Interviewer: What part of the target does this minibinder cover?

Designer: It covers a largely hydrophobic surface made of strands and a neighbouring helix, on a eukaryotic protein called Structural maintenance of chromosomes protein 2-2-like. The binder slots a strand between two target strands and lays two helices alongside. All structures and binding effects here are predictions from computer models, not measurements.

Interviewer: The target's sequence is: MAMFKKAEDKYNNLMSEKDIIENDKSKIKKVIKELDEKKETLNLTWVKVNNDFRSISSTVLPDMMAKLEPPQGCSFLDGLEVWVAFGGVWKLSLSELSGGQRSLEVYIC

The starting binder is: PAAIRFTVRRRPPDDDDDSDDDVLDFLDLLEELADVIEDFADEFAEVGGDLRAFARAFKELVRRRRGLIDEDDN

Predicted starting complex, target first:
């Protein structure tokens, strides 16, 4: 009699621990799903911003070409560049506009 | 032909920085880039007007995208 009750108590404790582990596993799966959804949202935002950028540049800069991209070796969260190209010679004083993590480069072909 | 490249780089986050919204960080970077373009445009008369208009349209795009995020937090 005492041996059966002790074994039943052990079984009930193991089942309770199993329920706790299954609940924790479910919570972890929810977090993973939320992270995947956030990554997808970021990618969609990047794609949509790029499409809007092309529309704005063709409307506002019809005589120029503009491109938005990350710097070489970077993701778009690490940095961004805009290239603006035009066919005419323009009169610029080359000067470095320093502002911490900002830079300006002018290329004349 | 001549080309201009405007570059901004994100400072590496501190270990105690709780910046965990990558979309908002991306929009911040876009706004900084637009600020750089606008500052450049202020230095030049002929090309500056078009670049300023472009930078302002780009900032409006950023503002619109921020508003969509706020509506989702409903």
């Amino acid at each position: 009699m005492a041996m059966f009750k002790k074994a039943e108590d052990k079984y009930n404790n193991l089942m309770s621990e199993k329920d706790i582990i299954e609940n924790d596993k479910s919570k972890i799966k929810k977090v993973i799903k939320e992270l995947d959804e956030k990554k997808e949202t970021l990618n969609l935002t990047w794609v949509k911003v790029n499409n809007d950028f092309r529309s704005i540049s063709s409307t506002v800069l019809p005589d120029m070409m503009a491109k938005l991209e990350p710097p070489q070796g970077c993701s778009f969260l690490d940095g961004l560049e805009v290239w603006v190209a035009f066919g005419g010679v323009w009169k610029l004083s080359l000067s470095e506009l320093s502002g911490g993590q900002r830079s300006l480069e002018v290329y004349i072909c | 032909p001549a080309a201009i490249r405007f570059t901004v780089r994100r400072r590496p986050p501190d270990d105690d920085d709780d910046s965990d919204d990558d979309v908002l960080d991306f929009l911040d970077l876009l706004e900084e880039l637009a600020d750089v373009i606008e500052d450049f445009a202020d230095e030049f008369a002929e090309v500056g007007g078009d670049l300023r208009a472009f930078a302002r349209a780009f900032k409006e795009l950023v503002r619109r995208r921020r508003g969509l995020i706020d509506e989702d937090d409903n």

Each round makes a change to the best design so far and is compared with it. What does F54L do, in the binder's second helix?

Designer: The modelled interface improves. The binder's Phe54 lies against the target's Phe53, Ile56, Ser57 and Leu61, while leucine keeps only Phe53 and Ser57. Elsewhere, the binder's Asp50 reaches the target's Leu61. A smaller hydrophobic side chain may let the helix settle more comfortably. The change is carried forward.

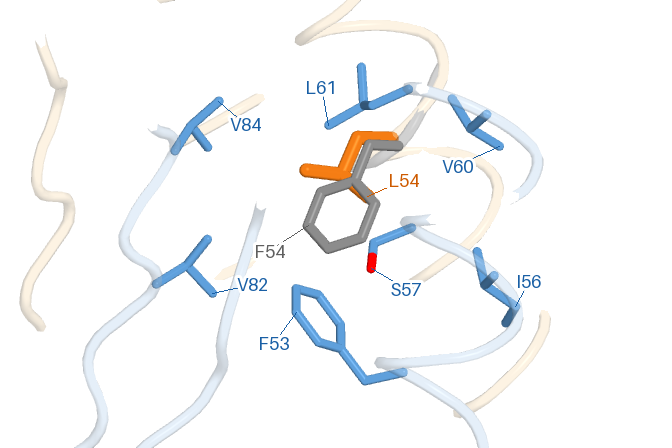
F54L, with the old side chain gray, the new one orange and target residues blue, including Phe53, Ile56, Ser57 and Leu61. In every panel, a dashed line is a polar contact in that particular model; only those that persist from model to model count as bonds in the text.

Interviewer: What about E32W, in the first helix?

Designer: It is predicted to bind more weakly. The binder's Glu32 touches the target's Ile108, and tryptophan spreads onto Val106 and Tyr107 too. Meanwhile, the binder's Arg5 loses its salt bridge to the target's Glu81. The bulky ring may disturb the nearby strands, and glutamate stays.

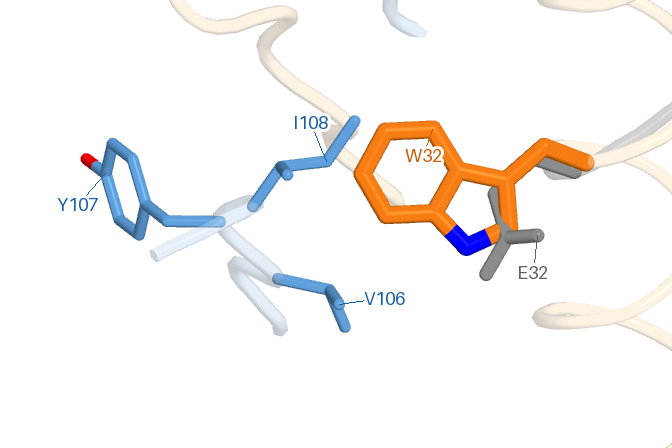
E32W beside the target's Val106, Tyr107 and Ile108.

Interviewer: How does L54I compare?

Designer: The modelled interface deteriorates sharply. Isoleucine keeps the target's Phe53 but trades Ser57 for Leu61 and Val84, and the binder's Arg5 and Leu30 lose their contacts with the target's Glu81 and Val49, respectively. Isoleucine is the same size as leucine but branches next to the backbone, so shape is the likely problem. Leu54 remains.

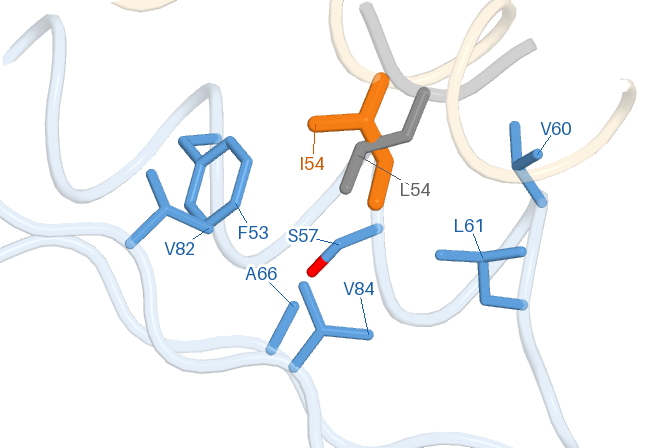
L54I with the target's Phe53, Ser57, Leu61 and Val84.

Interviewer: And L30M, in the first helix?

Designer: That underperforms in silico. The binder's Leu30 meets the target's Val49, Leu68 and Leu80. Methionine misses Leu68, and the binder's Leu61 comes away from the target's Val49. A long, flexible side chain may fit awkwardly here, and it is not kept.

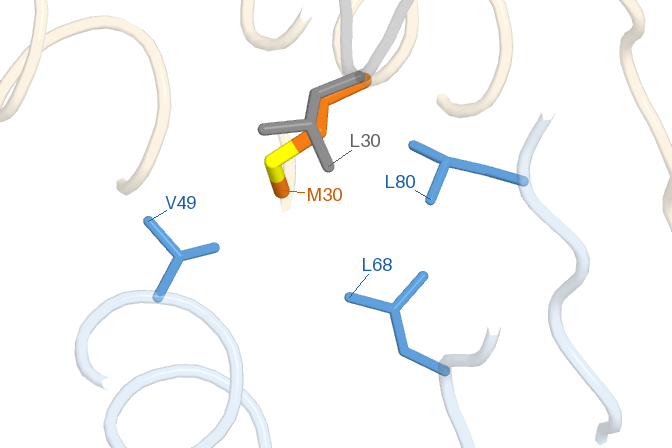
L30M among the target's Val49, Leu68 and Leu80.

Interviewer: What happens next door, with L29V?

Designer: The change is expected to reduce affinity. The binder's Leu29 rests on the target's Leu77, Gly79 and Leu80, whereas valine reaches only Leu80. The binder's Asp22 also lets go of the target's Leu77. Despite new contacts elsewhere, valine seems too short to cover this patch, so leucine stays.

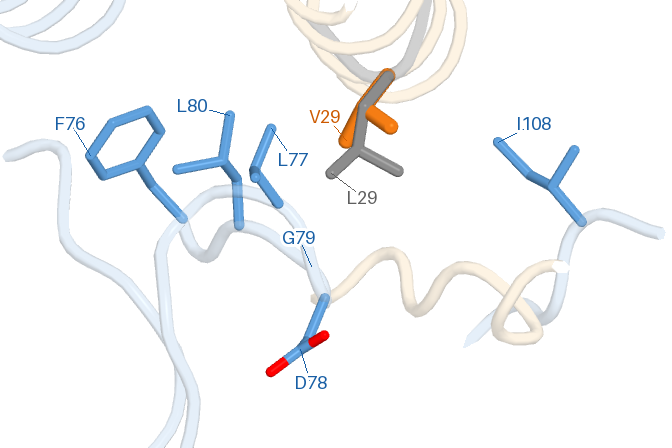
L29V near the target's Leu77, Gly79 and Leu80.

Interviewer: What does V8H do in the binder's strand?

Designer: This variant is predicted to bind worse. Histidine keeps the backbone hydrogen bond that the binder's Val8 makes with the target's Leu80, and adds a hydrogen bond to the backbone of the target's Gln101. Those contacts don't explain the result, though valine generally suits strands better. Val8 is retained.

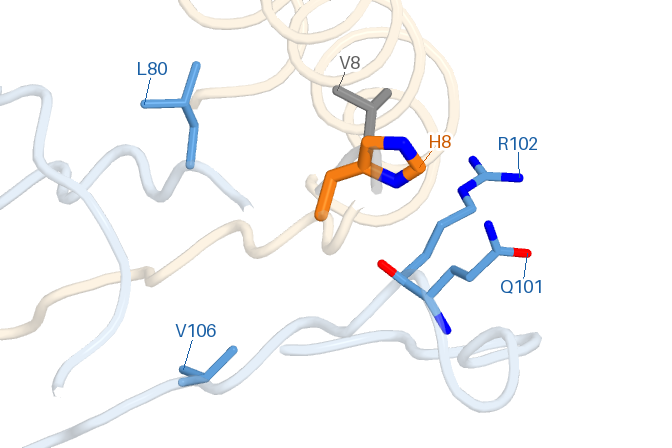
V8H with the target's Leu80, Gln101, Arg102 and Val106.

Interviewer: And I4E, in the same strand?

Designer: It is predicted to bind far more weakly. The binder's Ile4 pairs through its backbone with the target's Val84 and leans on Phe86. With glutamate, the binder has no reliable placement, so its new contacts are unknown. A charge is probably costly in this hydrophobic spot, and the change is dropped.

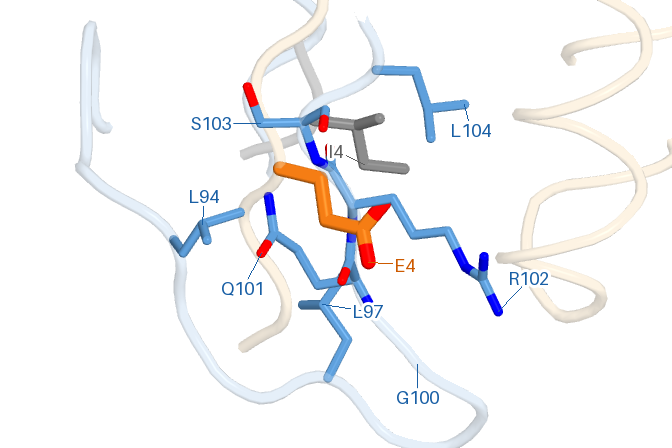
I4E, with the variant laid onto the earlier design's pose, shown with the target's Leu94, Leu97, Arg102 and Leu104.

Interviewer: How does E32I fare?

Designer: Predicted binding is about the same. Isoleucine touches the target's Ile108, just as glutamate does. Taken with the tryptophan result, this suggests the binder's position 32 tolerates a medium-sized hydrophobic residue but gains nothing from it. Glu32 stays.

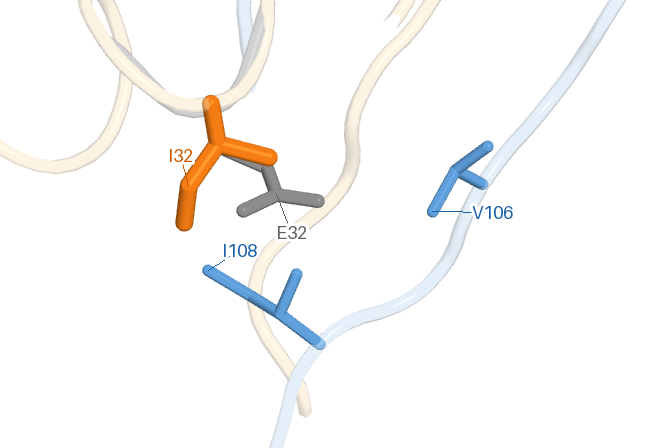
E32I beside the target's Val106 and Ile108.

Interviewer: What comes of L30A?

Designer: It outperforms the best design so far in silico. Alanine gives up leucine's contacts with the target's Val49 and Leu68 and only grazes Leu80. Elsewhere, the binder's Ala2 gains the target's Trp90 and Ile108, and its Arg10 gains the target's Leu77. With methionine faring worse, I infer that a small residue here lets the rest of the binder seat better. Ala30 is carried forward alongside Leu54.

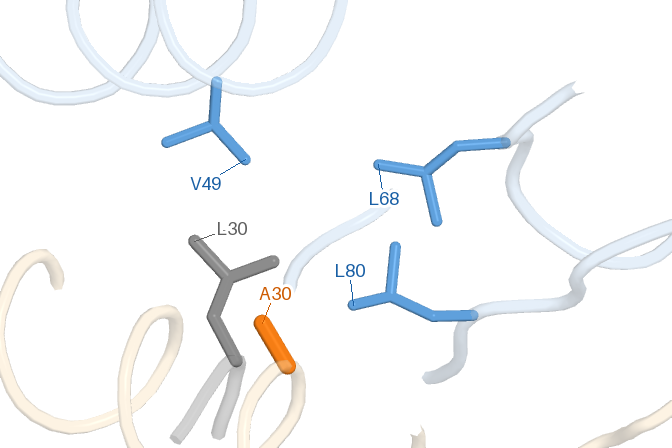
L30A with the target's Val49, Leu68 and Leu80.

Interviewer: What about L61R, in the binder's second helix?

Designer: The modelled interface is about as good as before. The binder's Leu61 spans the target's Val49, Asp52, Phe53 and Ile56. Arginine keeps only Asp52 but forms a salt bridge with it, while the binder's Phe58 picks up the target's Val49 and Ile56. The gains may offset the losses, and leucine stays.

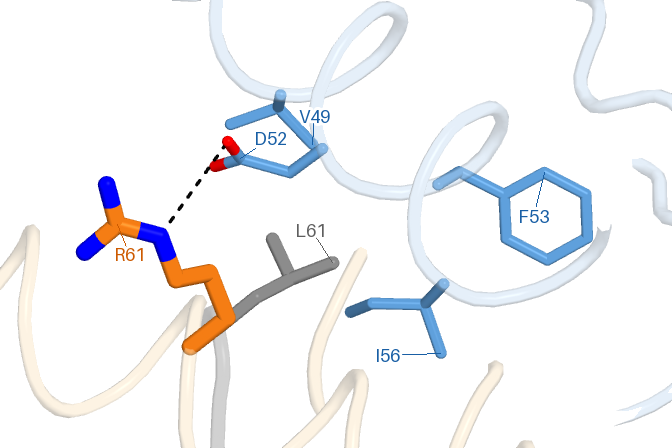
L61R against the target's Val49, Asp52, Phe53 and Ile56.

Interviewer: Back in the strand, what does R5K do?

Designer: Expected affinity hardly moves. Like the binder's Arg5, lysine forms salt bridges with the target's Glu81 and Glu105, lies against Trp83 and hydrogen-bonds to Tyr107. Either long, positive side chain appears to serve between these glutamates. Arginine remains.

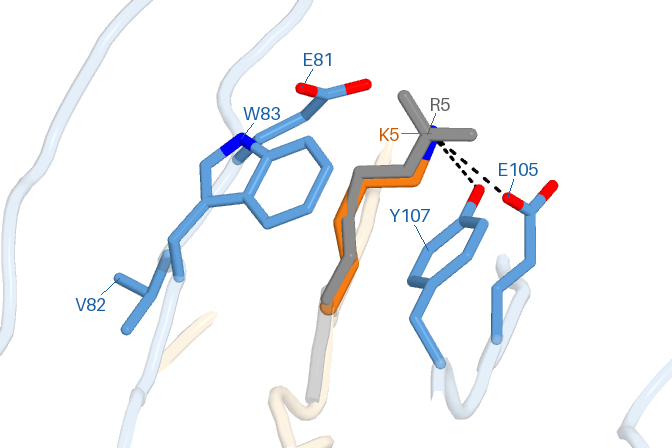
R5K with the target's Glu81, Trp83, Glu105 and Tyr107.

Interviewer: And A3V?

Designer: The two designs perform alike in silico. Valine keeps the backbone hydrogen bond from the binder's Ala3 to the target's Tyr107 and adds contact with Trp83 and Ala85. The binder's Glu43 and Phe44 lose the target's Ser93 and Leu104, respectively, which may cancel any benefit. Alanine stays.

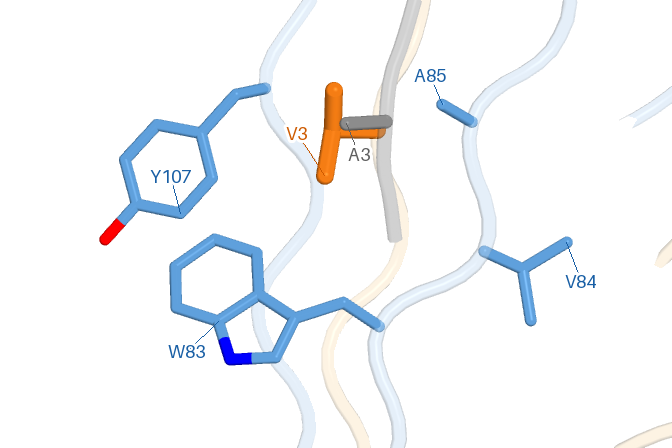
A3V near the target's Trp83, Ala85 and Tyr107.

Interviewer: What is the effect of I37Y, in the first helix?

Designer: It is expected to reduce affinity greatly. The binder's Ile37 sits against the target's Val82, and with tyrosine the complex has no dependable predicted arrangement. A large ring with a polar tip plausibly cannot fit this hydrophobic site. Isoleucine is kept.

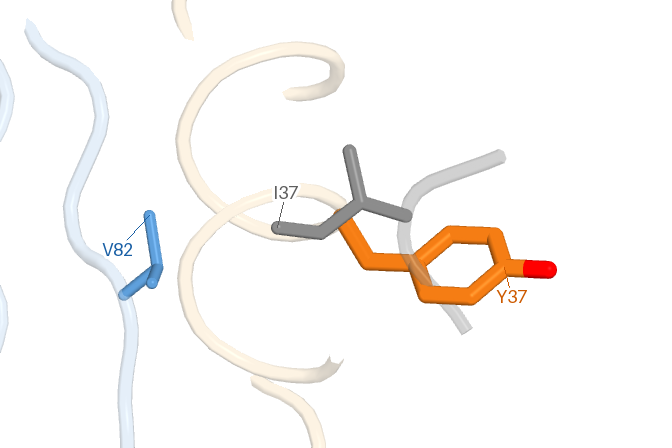
I37Y by the target's Val82, with the variant laid onto the earlier design's pose.

Interviewer: How about D20L, in the loop before that helix?

Designer: That variant is predicted to bind much worse. The binder's Asp20 has no consistent target partner, and leucine merely brushes the target's Lys38. The binder's Pro1 stops resting on the target's Cys109, and its Leu61 leaves the target's Ile56. These small shifts hardly explain so large an effect. Aspartate often stabilizes the start of a helix, so it may be supporting the binder's own fold. It stays.

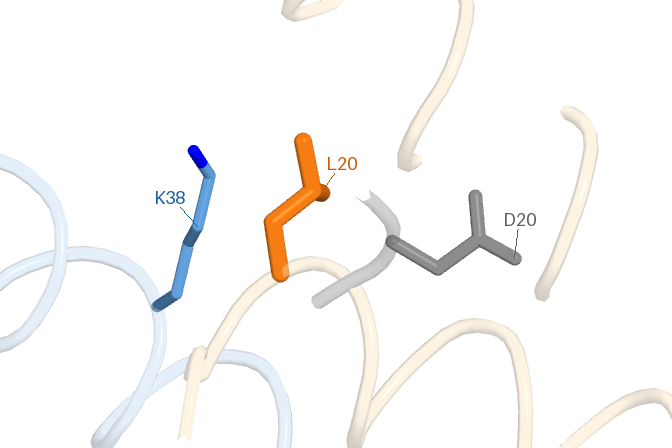
D20L near the target's Lys38, with the old binder laid onto the new pose.

Interviewer: What does P1S do at the binder's tip?

Designer: Predicted binding is essentially unchanged. Serine keeps the backbone hydrogen bond to the target's Cys109 but loses the proline ring's contact with it, and a few distant contacts lapse. The ring seems dispensable, but with nothing gained, Pro1 remains.

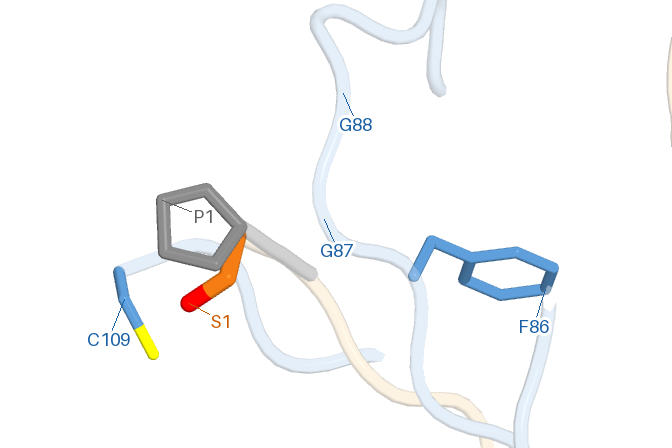
P1S with the target's Phe86, Gly87, Gly88 and Cys109.

Interviewer: And F40L, in the first helix?

Designer: It neither outperforms nor underperforms in silico. Both phenylalanine and leucine touch the target's Leu104. Some contacts disappear elsewhere, including the binder's Arg10 with the target's Leu77, but an aromatic ring appears unnecessary here. Phe40 is retained.

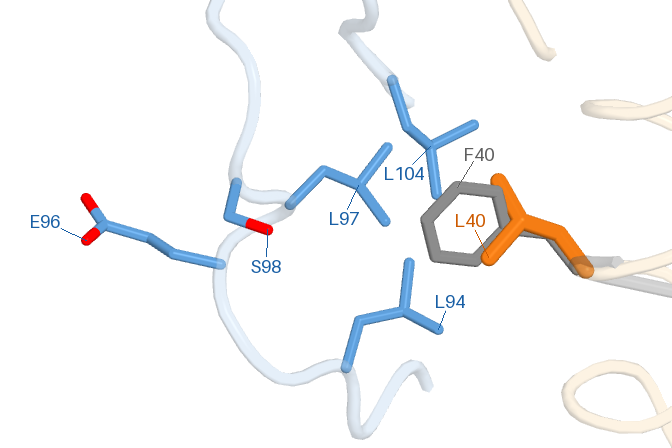
F40L near the target's Leu94, Leu97 and Leu104.

Interviewer: What happens with A3M?

Designer: The modelled interface holds level. Like valine, methionine reaches the target's Trp83 and Ala85 and preserves the backbone bond to Tyr107, while the binder's Phe44 again loses the target's Leu104. The extra length brings no apparent benefit, so alanine stays.

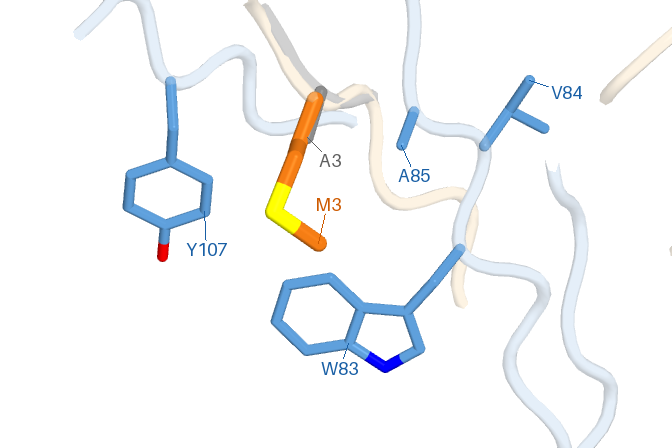
A3M beside the target's Trp83, Ala85 and Tyr107.

Interviewer: How does I4V turn out?

Designer: It is predicted to bind about as tightly. Valine keeps the backbone bond to the target's Val84 and the contact with Phe86, exchanging Trp90 for Leu104 and Val106. Set against glutamate, this suggests that hydrophobic character matters more than exact size at the binder's position 4. Ile4 remains.

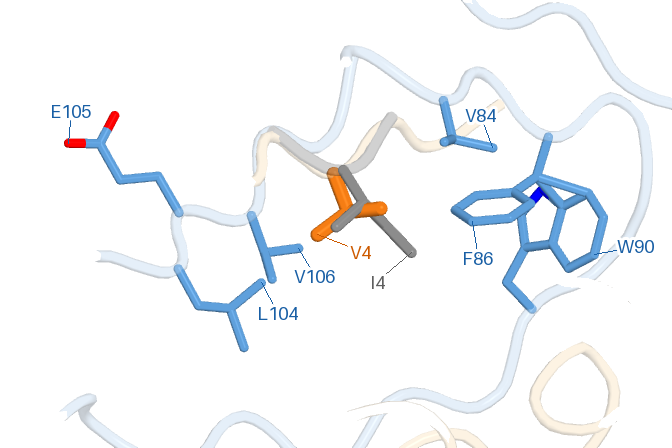
I4V among the target's Val84, Phe86, Trp90, Leu104 and Val106.

Interviewer: And A3L?

Designer: Expected affinity stays much the same. Leucine keeps the backbone bond to the target's Tyr107 and rests on Trp83, Ala85 and Tyr107, but the binder's Arg5 loses its hydrogen bond to that tyrosine. As with valine and methionine, added contact brings no net gain, and Ala3 stays.

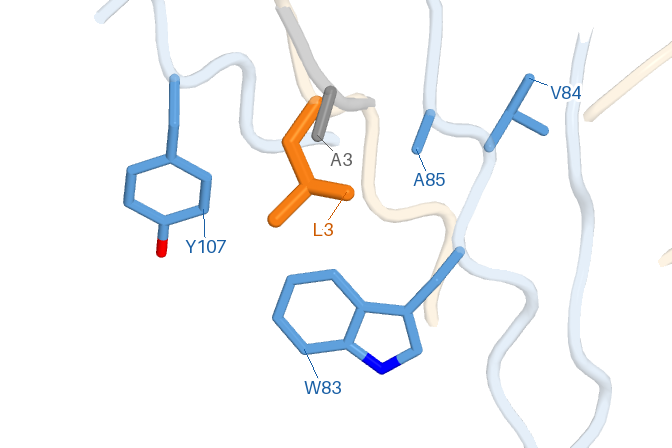
A3L with the target's Trp83, Ala85 and Tyr107.

Interviewer: Which design comes out best overall?

Designer: The one carrying F54L and L30A. It is predicted to bind far better than the starting design, and its interface is modelled with confidence.

Its sequence is: PAAIRFTVRRRPPDDDDDSDDDVLDFLDLAEELADVIEDFADEFAEVGGDLRALARAFKELVRRRRGLIDEDDN

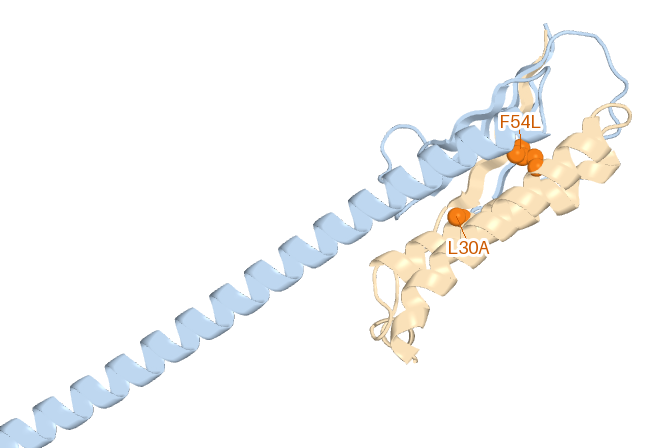
The whole final complex, with the target pale blue, the binder pale orange and the side chains that differ from the start as orange spheres.

Interviewer: So what does this target want from a binder?

Designer: The predictions favor a strand whose backbone pairs with the target on both sides, along Leu80 to Phe86 and Gln101 to Cys109. On that binder strand, they favor isoleucine or valine at position 4, near the target's Phe86, and valine over histidine at 8. Arginine or lysine suits position 5, between the target's Glu81 and Glu105, while positions 1 and 3 are tolerant.

On the binder's helices, they favor hydrophobic side chains of the proper shape: leucine at 29 over the target's Gly79 and Leu80, a small alanine at 30, isoleucine at 37 against the target's Val82, and leucine at 54 against the target's Phe53. The binder's Phe26 also covers a broad patch around the target's Trp46, though no round tests it. Binder position 40 accepts phenylalanine or leucine, and 61 accepts leucine or arginine.

In the binder, the predictions argue most strongly against glutamate at 4, tyrosine at 37, isoleucine at 54 and leucine in place of Asp20. They also disfavor valine at 29, methionine at 30 and tryptophan at 32. Overall they favor fit over bulk, since both retained changes make a side chain smaller.